Biochemist: The target is the outer membrane protein OmpA-like transmembrane domain-containing protein from an unclassified Aquabacterium.

Target sequence: MFKKMMLAAVMATAASGAMAQLYMGAGLGYAKIADACNGSVGSCEDSSLGLKLYGGFHLNASVSAELGYLDFGQATNDAGPLHAELDASAVVINAAFRAPVGRDLTGVARIGLASVTMDEKYNFAPNSSKSTSQLYLGLGLEYALQKNLKATFSYDLTHGEDASGDSGNLHLFSAGLQYAF

Starting nanobody, numbered sequentially: QVQLVESGGGLVQAGDSLRLSCAASGRTFNAKFSGWFRQALGKEREFVAVIYWSDGRTYYTDSVKGRFTISRDNAKNTVYLQMNSLKPEDTAVYYCARFQMFTRDSDYSDLRFAYWGQGTQVTVSS

A model of the two together, with the target as the first chain:
């Protein structure tokens, strides 16, 4: 019992020390698959609910490394009996650069690489999927709520290619929370 | 200006075969998909068969699988529908279409609407 309690305490202490530089965040918002509706037949919707999940590690007061998942939602296209869906998502590795822009308010610029996956789904043809490496850019604001908690507003931008060879920009505007360990 | 002209319809008996043709007239254009749709009296237009113009992959609605074959002739800019083992429930006006969905290529801006043929009647008597 005594040795197990000491081992647990050591592991908890080590985890707390390593986590002092860690944060995680989540956001929900508006996603748009740009130009998805150019030349499309019938009714076409290029925007939907989007999601951002990320974790980061502070390298210093201004710079951090981040790993994230962006869900750019879905575009839909309907024309009589035809139905099609185009889904976009990304796994992102980026640097984040922070500077104060006001009292309790911090500006964030993000740059990195994304693995962007585009899925095509049809009721008249087989589904297809393609993943490509793309540039990622982001801008954001962080507002301090408590010592370890921030409200976030983010704009995330990348690019996607589908299996048909079409491409376009992916936009995510989100609001959320970020928690520092 | 682009027109699609269907041909090959008619009156046949159950079990017979027909071959439909769809030729484009006017200026040449490419669309991602070419397909056949049908509309029976008092029903909505339904999907029958589609072919990817670029590589020739095909897909069929379940009720026609194994009986119908879509094909293309790129040199003639023509799409065909071979209809075998016809049934009375295949009775409809058959439309060909050229269309695309989810294009971000501005070169296809003139194709924001599907091009449809005028239709050809297929009647299968029992």
């Amino acid at each position: 019992m005594f040795k197990k309690m000491m081992l647990a305490a050591v592991m908890a202490t080590a985890a707390s020390g390593a986590m002092a530089q860690l944060y995680m965040g989540a956001g929900l918002g508006y996603a748009k698959i740009a130009d998805a509706c150019n030349g499309s037949v019938g009714s076409c919707e290029d925007s939907s609910l989007g999601l951002k999940l990320y974790g980061g590690f502070h390298l210093n007061a201004s710079v951090s490394a981040e790993l994230g998942y962006l869900d750019f939602g879905q575009a839909t296209n309907d024309a009589g009996p035809l139905h099609a869906e185009l889904d976009a998502s990304a796994v992102v590795i980026n640097a984040a650069f922070r500077a104060p822009v006001g009292r309790d308010l911090t500006g964030v610029a993000r740059i990195g690489l994304a693995s962007v996956t585009m899925d095509e789904k049809y009721n008249f043809a087989p589904n297809s999927s393609k993943s490509t490496s793309q540039l990622y850019l982001g801008l954001g604001l962080e507002y301090a709520l408590q010592k370890n908690l921030k409200a976030t507003f983010s704009y995330d931008l990348t690019h996607g290619e589908d299996a048909s060879g079409d491409s376009g920009n992916l936009h995510l505007f989100s609001a959320g929370l970020q928690y520092a360990f | 200006q682009v027109q699609l002209v269907e041909s090959g319809g008619g009156l046949v008996q159950a079990g017979d075969s027909l071959r439909l043709s769809c030729a484009a007239s006017g200026r040449t254009f490419n669309a991602k998909f070419s397909g056949w749709f049908r509309q029976a009296l008092g029903k909505e237009r339904e999907f029958v068969a589609v072919i990817y113009w670029s590589d020739g992959r095909t897909y069929y609605t379940d009720s026609v699988k194994g009986r119908f074959t879509i094909s293309r002739d790129n040199a003639k800019n023509t799409v065909y529908l071979q209809m075998n083992s016809l049934k009375p429930e295949d009775t409809a006006v058959y439309y060909c279409a050229r269309f695309q969905m989810f294009t971000r290529d501005s070169d296809y801006s003139d194709l924001r609407f599907a091009y449809w043929g005028q239709g050809t009647q297929v009647t299968v008597s029992s």

Structural biologist: All structures here are predictions, and effects on binding are computed from their interfaces rather than measured.

Biochemist: What does Arg104Trp do in the binder's CDR3?

Structural biologist: Arg104 forms a salt bridge with the target's Asp162, hydrogen-bonds to the backbone of Asp166 and Ser167, and touches Asp35 and Ala36. The mutant ranks about level, so the parent stays. Tryptophan gives up those polar bonds but reaches target residues including Ile33, Leu86 and Met118, so hydrophobic contact may compensate.

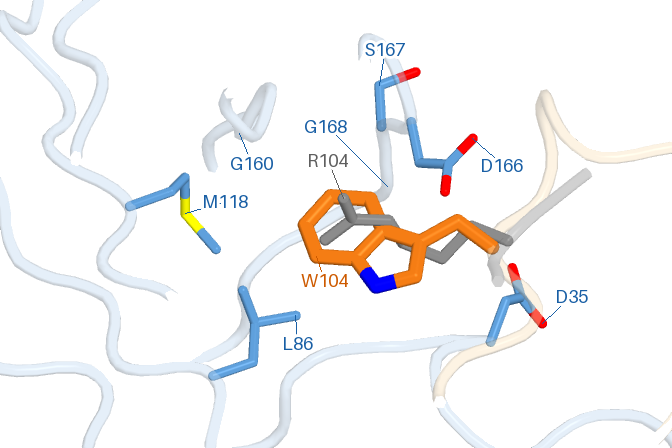
Arg104Trp near the target's Leu86, Met118 and Asp166, with the old side chain gray, the new one orange and target residues blue. The close-ups each come from a single predicted structure, whose polar contacts are dashed; some don't hold up in repeat predictions, and the text doesn't count them.

Biochemist: And Tyr59Phe/Met101Ser?

Structural biologist: Tyr59 in CDR2 rests against the target's Phe124, which Met101 in CDR3 also touches, along with Val41, Asn77, Leu82 and Ala84. The predicted effect is negative, and no reliable binding pose emerges. Serine probably leaves methionine's hydrophobic space unfilled, but the two mutations cannot be judged separately.

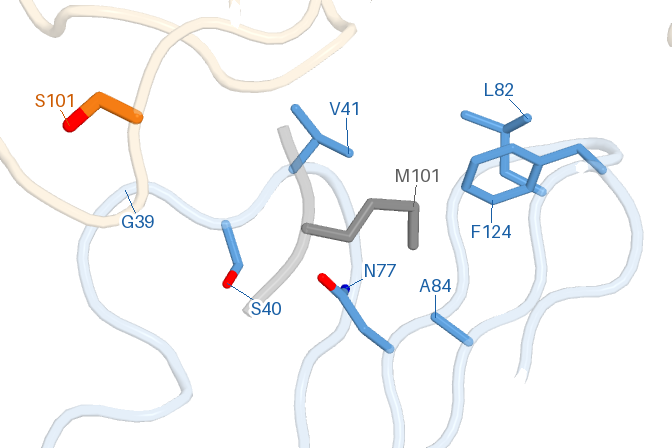
Met101Ser, laid onto the parent's pose, among the target's Val41, Asn77, Leu82, Ala84 and Phe124.

Biochemist: What about Phe99Val?

Structural biologist: Phe99 in CDR3 lies against the target's Val41 and Leu82. This mutant ranks lower, and its placement on the target is uncertain. Valine is hydrophobic too, but may be too short to replace the ring.

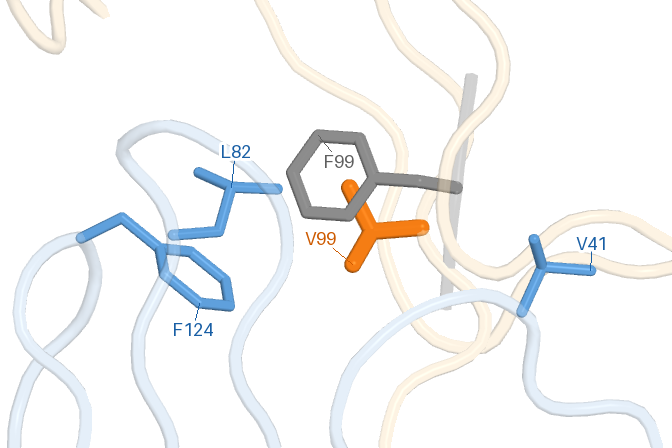
Phe99Val beside the target's Val41, Leu82 and Phe124.

Biochemist: How does Phe102His fare?

Structural biologist: Phe102 in CDR3 nestles among the target's Ala36, Cys44, Ala75 to Asn77 and Ala84 to Leu86, while its backbone hydrogen-bonds to Ser40. The predicted loss is large, with no dependable pose. Histidine's smaller, more polar ring is probably a poor match for this largely nonpolar pocket.

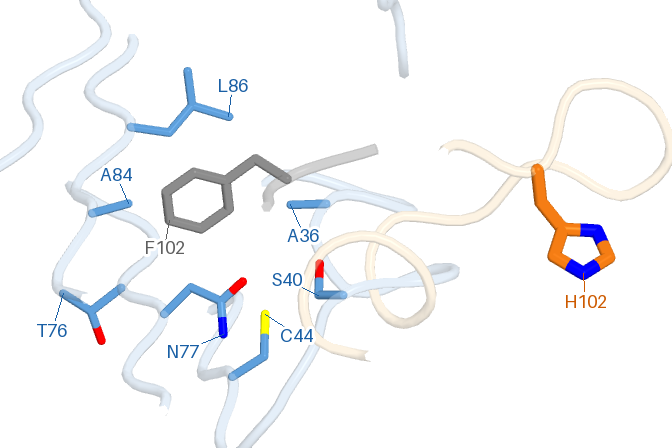
Phe102His, laid onto the parent's pose, among the target's Ala36, Cys44, Asn77, Ala84 and Leu86.

Biochemist: What happens with Lys32Ser/Phe33Met in CDR1?

Structural biologist: Lys32 makes salt bridges with the target's Glu120 and Asp166 and a hydrogen bond with Ser164; Phe33 meets its Tyr122 and Phe124. The pair underperforms in silico, and the prediction settles on no clear arrangement. Losing the positive charge, the aromatic ring or both could be responsible.

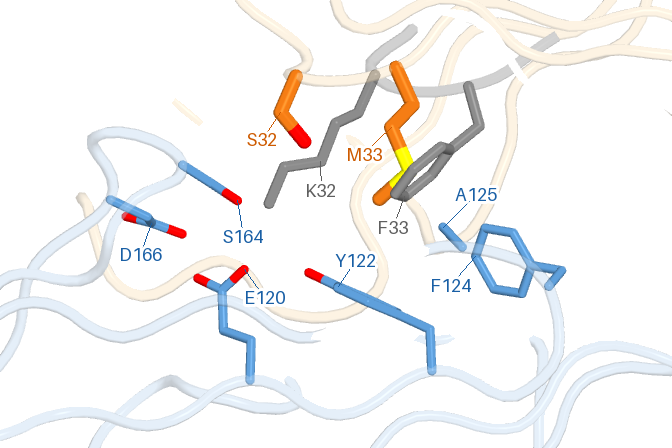
Lys32Ser/Phe33Met near the target's Glu120, Tyr122, Phe124, Ser164 and Asp166.

Biochemist: And Phe99Leu?

Structural biologist: The parent still has its ring against the target's Val41 and Leu82. With leucine the modelled interface deteriorates, again without a trustworthy pose. Leucine is longer than valine, so hydrophobicity and a little more reach seem insufficient; the flat ring itself may matter.

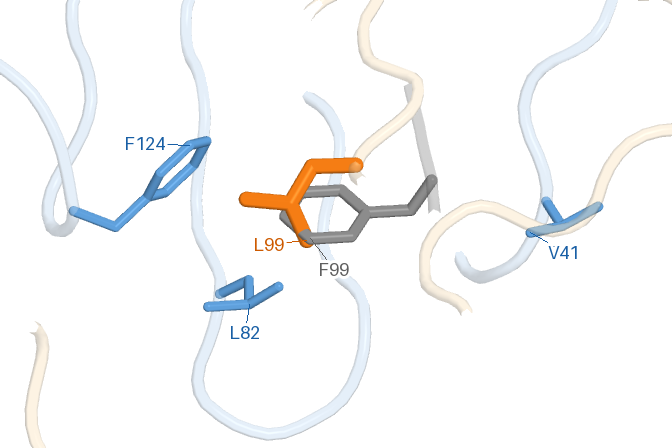
Phe99Leu beside the target's Val41, Leu82 and Phe124.

Biochemist: What does Arg57Thr do?

Structural biologist: Arg57 in CDR2 has no consistent contact with the target. The mutant ranks higher and becomes the parent. Thr57 and the binder's Tyr52 now both touch the target's Pro126, and Phe33 reaches its Ala125, although Phe99 and Met101 lose its Leu82. A compact side chain probably lets this target loop settle closer than a long, charged one does.

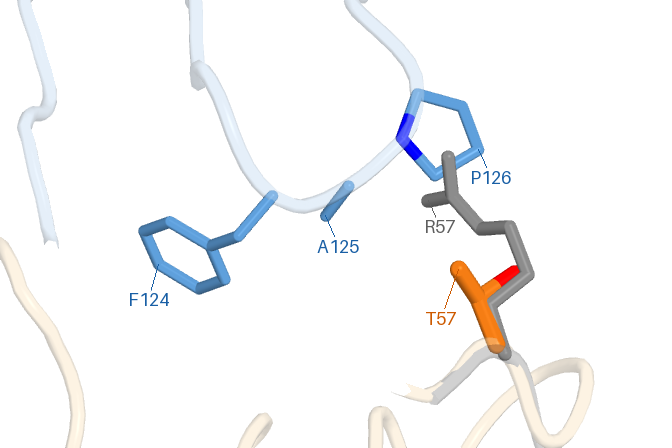
Arg57Thr, with the old binder laid onto the new pose, beside the target's Phe124, Ala125 and Pro126.

Biochemist: What about Arg104Asn on that parent?

Structural biologist: Here Arg104 touches just the target's Asp166. The predicted effect is strongly negative. Asparagine contacts the target's Asp35 and hydrogen-bonds to its Ser167 backbone, but the pose shifts. The binder's Phe99 and Met101 regain the target's Leu82, while Tyr59 loses it and Met101 loses a backbone hydrogen bond to the target's Asn77. Since tryptophan was tolerated earlier, asparagine may offer too little nonpolar surface.

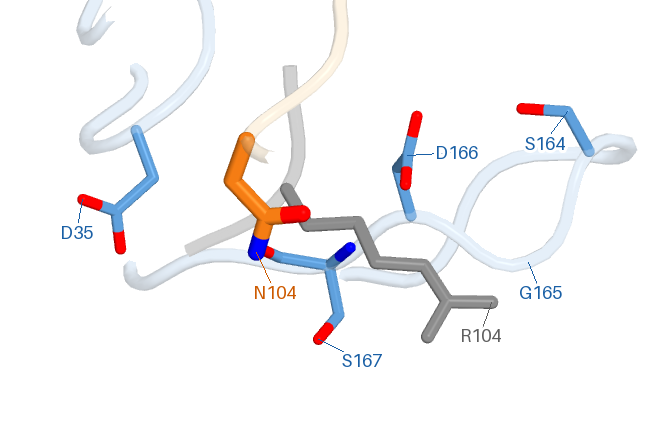
Arg104Asn near the target's Asp35, Asp166 and Ser167.

Biochemist: And Tyr59Thr?

Structural biologist: Tyr59 now leans on the target's Leu82 and Phe124. This mutant ranks far lower. Threonine only grazes the target's Phe124 and Ala125. The binder's Phe37 and Met101 pick up the Leu82 contact, but Met101's bond to the target's Asn77 disappears. Spanning Leu82 and Phe124 seems to take a large ring.

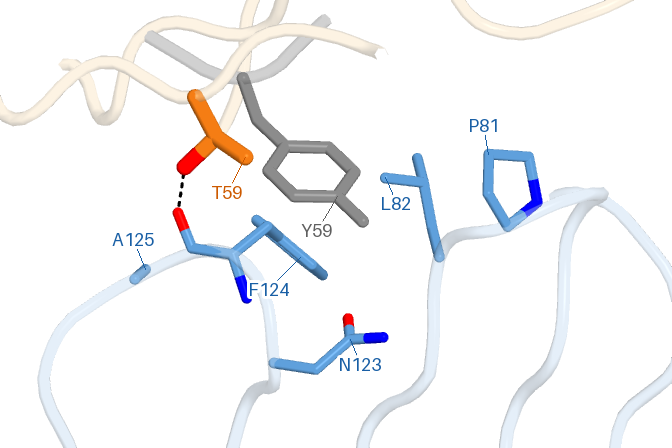
Tyr59Thr near the target's Pro81, Leu82, Phe124 and Ala125.

Biochemist: How does Arg104Leu/Asp105Ser compare?

Structural biologist: Arg104 contacts the target's Asp166. Its neighbour Asp105 makes a backbone hydrogen bond with the target's Ser167, but sits against the similarly charged Asp35. The modelled interface improves, and both mutations are carried forward. Leu104 touches the target's Ala36, Leu86, Asp162, Asp166 and Ser167 and takes over that backbone bond, while Ser105 only brushes Ser167. Better hydrophobic packing and relief of charge repulsion are both plausible, and neither mutation is tested alone.

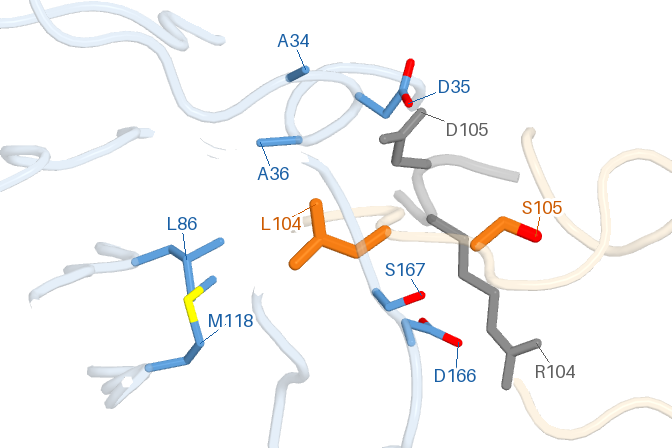
Arg104Leu/Asp105Ser near the target's Asp35, Ala36, Leu86, Asp166 and Ser167.

Biochemist: What about Phe33Ile?

Structural biologist: The binder's Phe33 sits against the target's Tyr122, Phe124 and Ala125. The result is a large predicted loss, with no convincing pose. Branched isoleucine probably cannot reproduce the contact between aromatic rings. That would also fit the earlier mutant containing Phe33Met, though Lys32 changed there too.

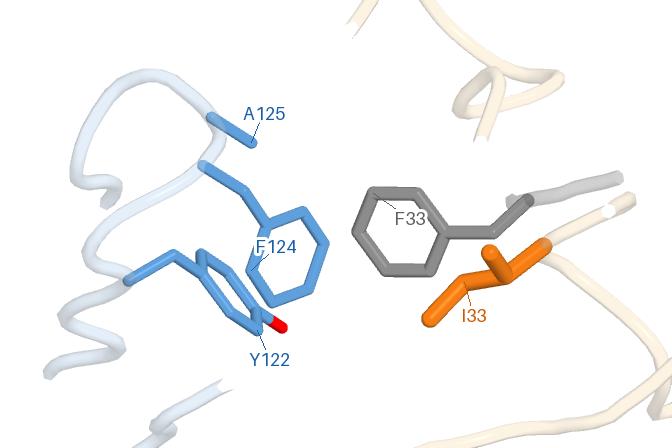
Phe33Ile beside the target's Tyr122, Phe124 and Ala125.

Biochemist: And Arg112Lys?

Structural biologist: Arg112 in CDR3 makes no lasting contact with the target. Lysine outperforms it in silico, making this the new parent. Lys112 forms a salt bridge with the target's Asp166. The binder's Lys32 also gains one with the target's Asp162, and Thr103 adds a hydrogen bond to the target's Ala36 backbone and contact with its Ser40. The charge is unchanged, so lysine's slimmer tip may simply fit this acidic patch better.

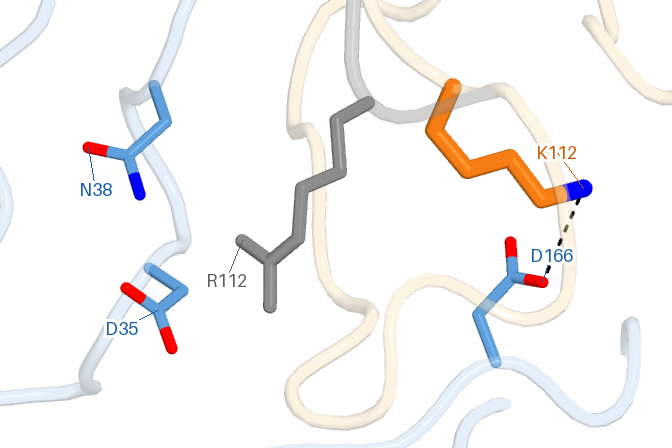
Arg112Lys near the target's Asp35, Asn38 and Asp166.

Biochemist: What does Thr103Ser do?

Structural biologist: Thr103 in CDR3 hydrogen-bonds to the target's backbone at Asp35, Ala36 and Asn38, and fits against Asn38 and Ser40. The mutant ranks lower. Serine retains only the backbone-to-backbone bond with Ala36. Lys112's salt bridge also goes, as does a backbone bond from the binder's Ala114 to the target's Gly39. Threonine's methyl group probably both adds packing and holds the hydroxyl in position.

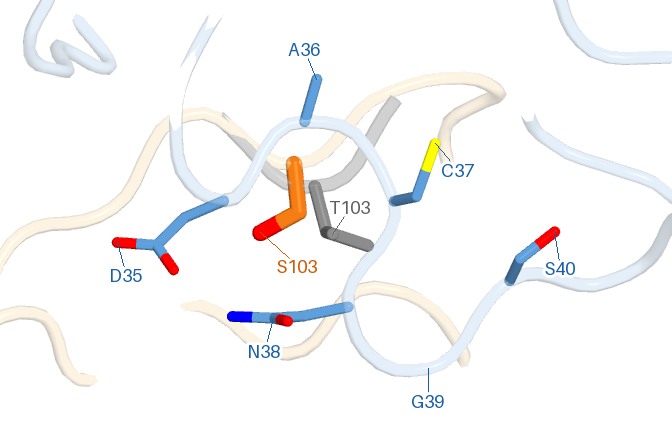
Thr103Ser beside the target's segment from Asp35 to Ser40.

Biochemist: How about Phe99Ile?

Structural biologist: In this parent, Phe99 touches the target's Val41. The modelled interface deteriorates sharply. Isoleucine makes only glancing contact with the target's Leu82. Although Phe102 gains the target's Ala36, Thr103 loses its side-chain bond there, and the binder's Tyr52 and Tyr59 part from the target's Pro126 and Pro81. Together with valine and leucine, this suggests that the ring supports the wider binding surface.

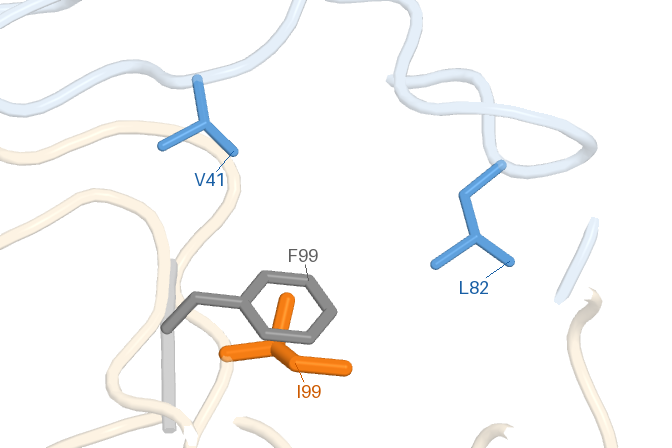
Phe99Ile beside the target's Val41 and Leu82.

Biochemist: And Tyr52Asp?

Structural biologist: Tyr52 in CDR2 rests on the target's Pro126. The mutant underperforms badly in silico. Aspartate scarcely reaches the target's Ala125, the binder's Lys32 loses its salt bridges to the target's Glu120 and Asp162, and Tyr59 loses the target's Pro81. Proline packs well against aromatic rings, which a short carboxylate cannot imitate, and the new charge may also distract Lys32.

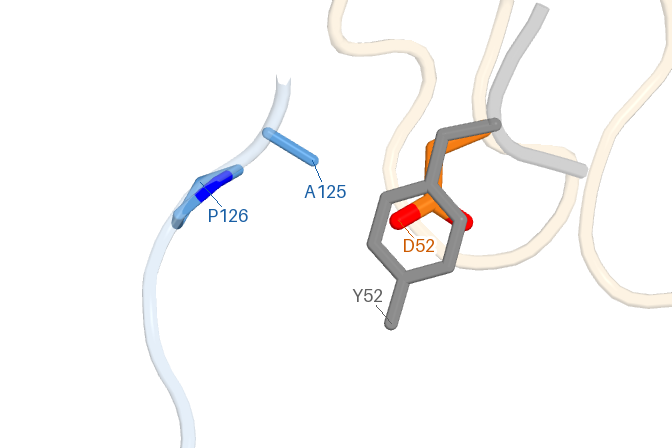
Tyr52Asp beside the target's Ala125 and Pro126.

Biochemist: Which design comes out best overall?

Structural biologist: The one carrying Arg57Thr/Arg104Leu/Asp105Ser/Arg112Lys. It ranks far higher than the start, though its predicted interface is only moderately confident.

Final sequence: QVQLVESGGGLVQAGDSLRLSCAASGRTFNAKFSGWFRQALGKEREFVAVIYWSDGTTYYTDSVKGRFTISRDNAKNTVYLQMNSLKPEDTAVYYCARFQMFTLSSDYSDLKFAYWGQGTQVTVSS

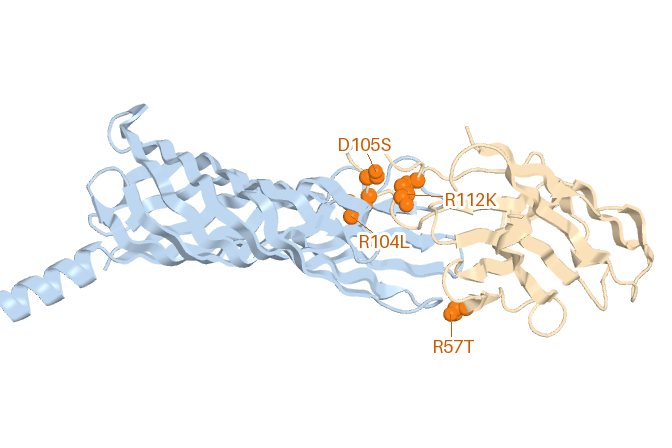
The whole final complex, with the target pale blue, the binder pale orange and side chains that differ from the start as orange spheres.

Biochemist: So what does this target want from a binder?

Structural biologist: The predictions favor aromatic rings on its nonpolar patches: the binder's Phe102 in the pocket by the target's Cys44, Ala84 and Leu86, Phe99 on Val41, Phe33 against Tyr122 and Phe124, Tyr59 across Pro81, Leu82 and Phe124, and Tyr52 on Pro126. The binder's Met101 also lies in this hydrophobic surface, though it is never mutated alone.

Around those rings, they favor compact threonine at binder position 57, threonine at 103 to hydrogen-bond with the target's loop backbone, and leucine at 104 paired with neutral serine at 105. The target's acidic Glu120, Asp162 and Asp166 are met by the binder's Lys32 and Lys112, yet positive charge alone seems insufficient, since the best design has replaced arginines at 57, 104 and 112.

They argue against swapping those rings for aliphatic or polar side chains, trimming Thr103 to serine, putting asparagine at 104 and, more tentatively, placing an acidic residue beside the target's Asp35.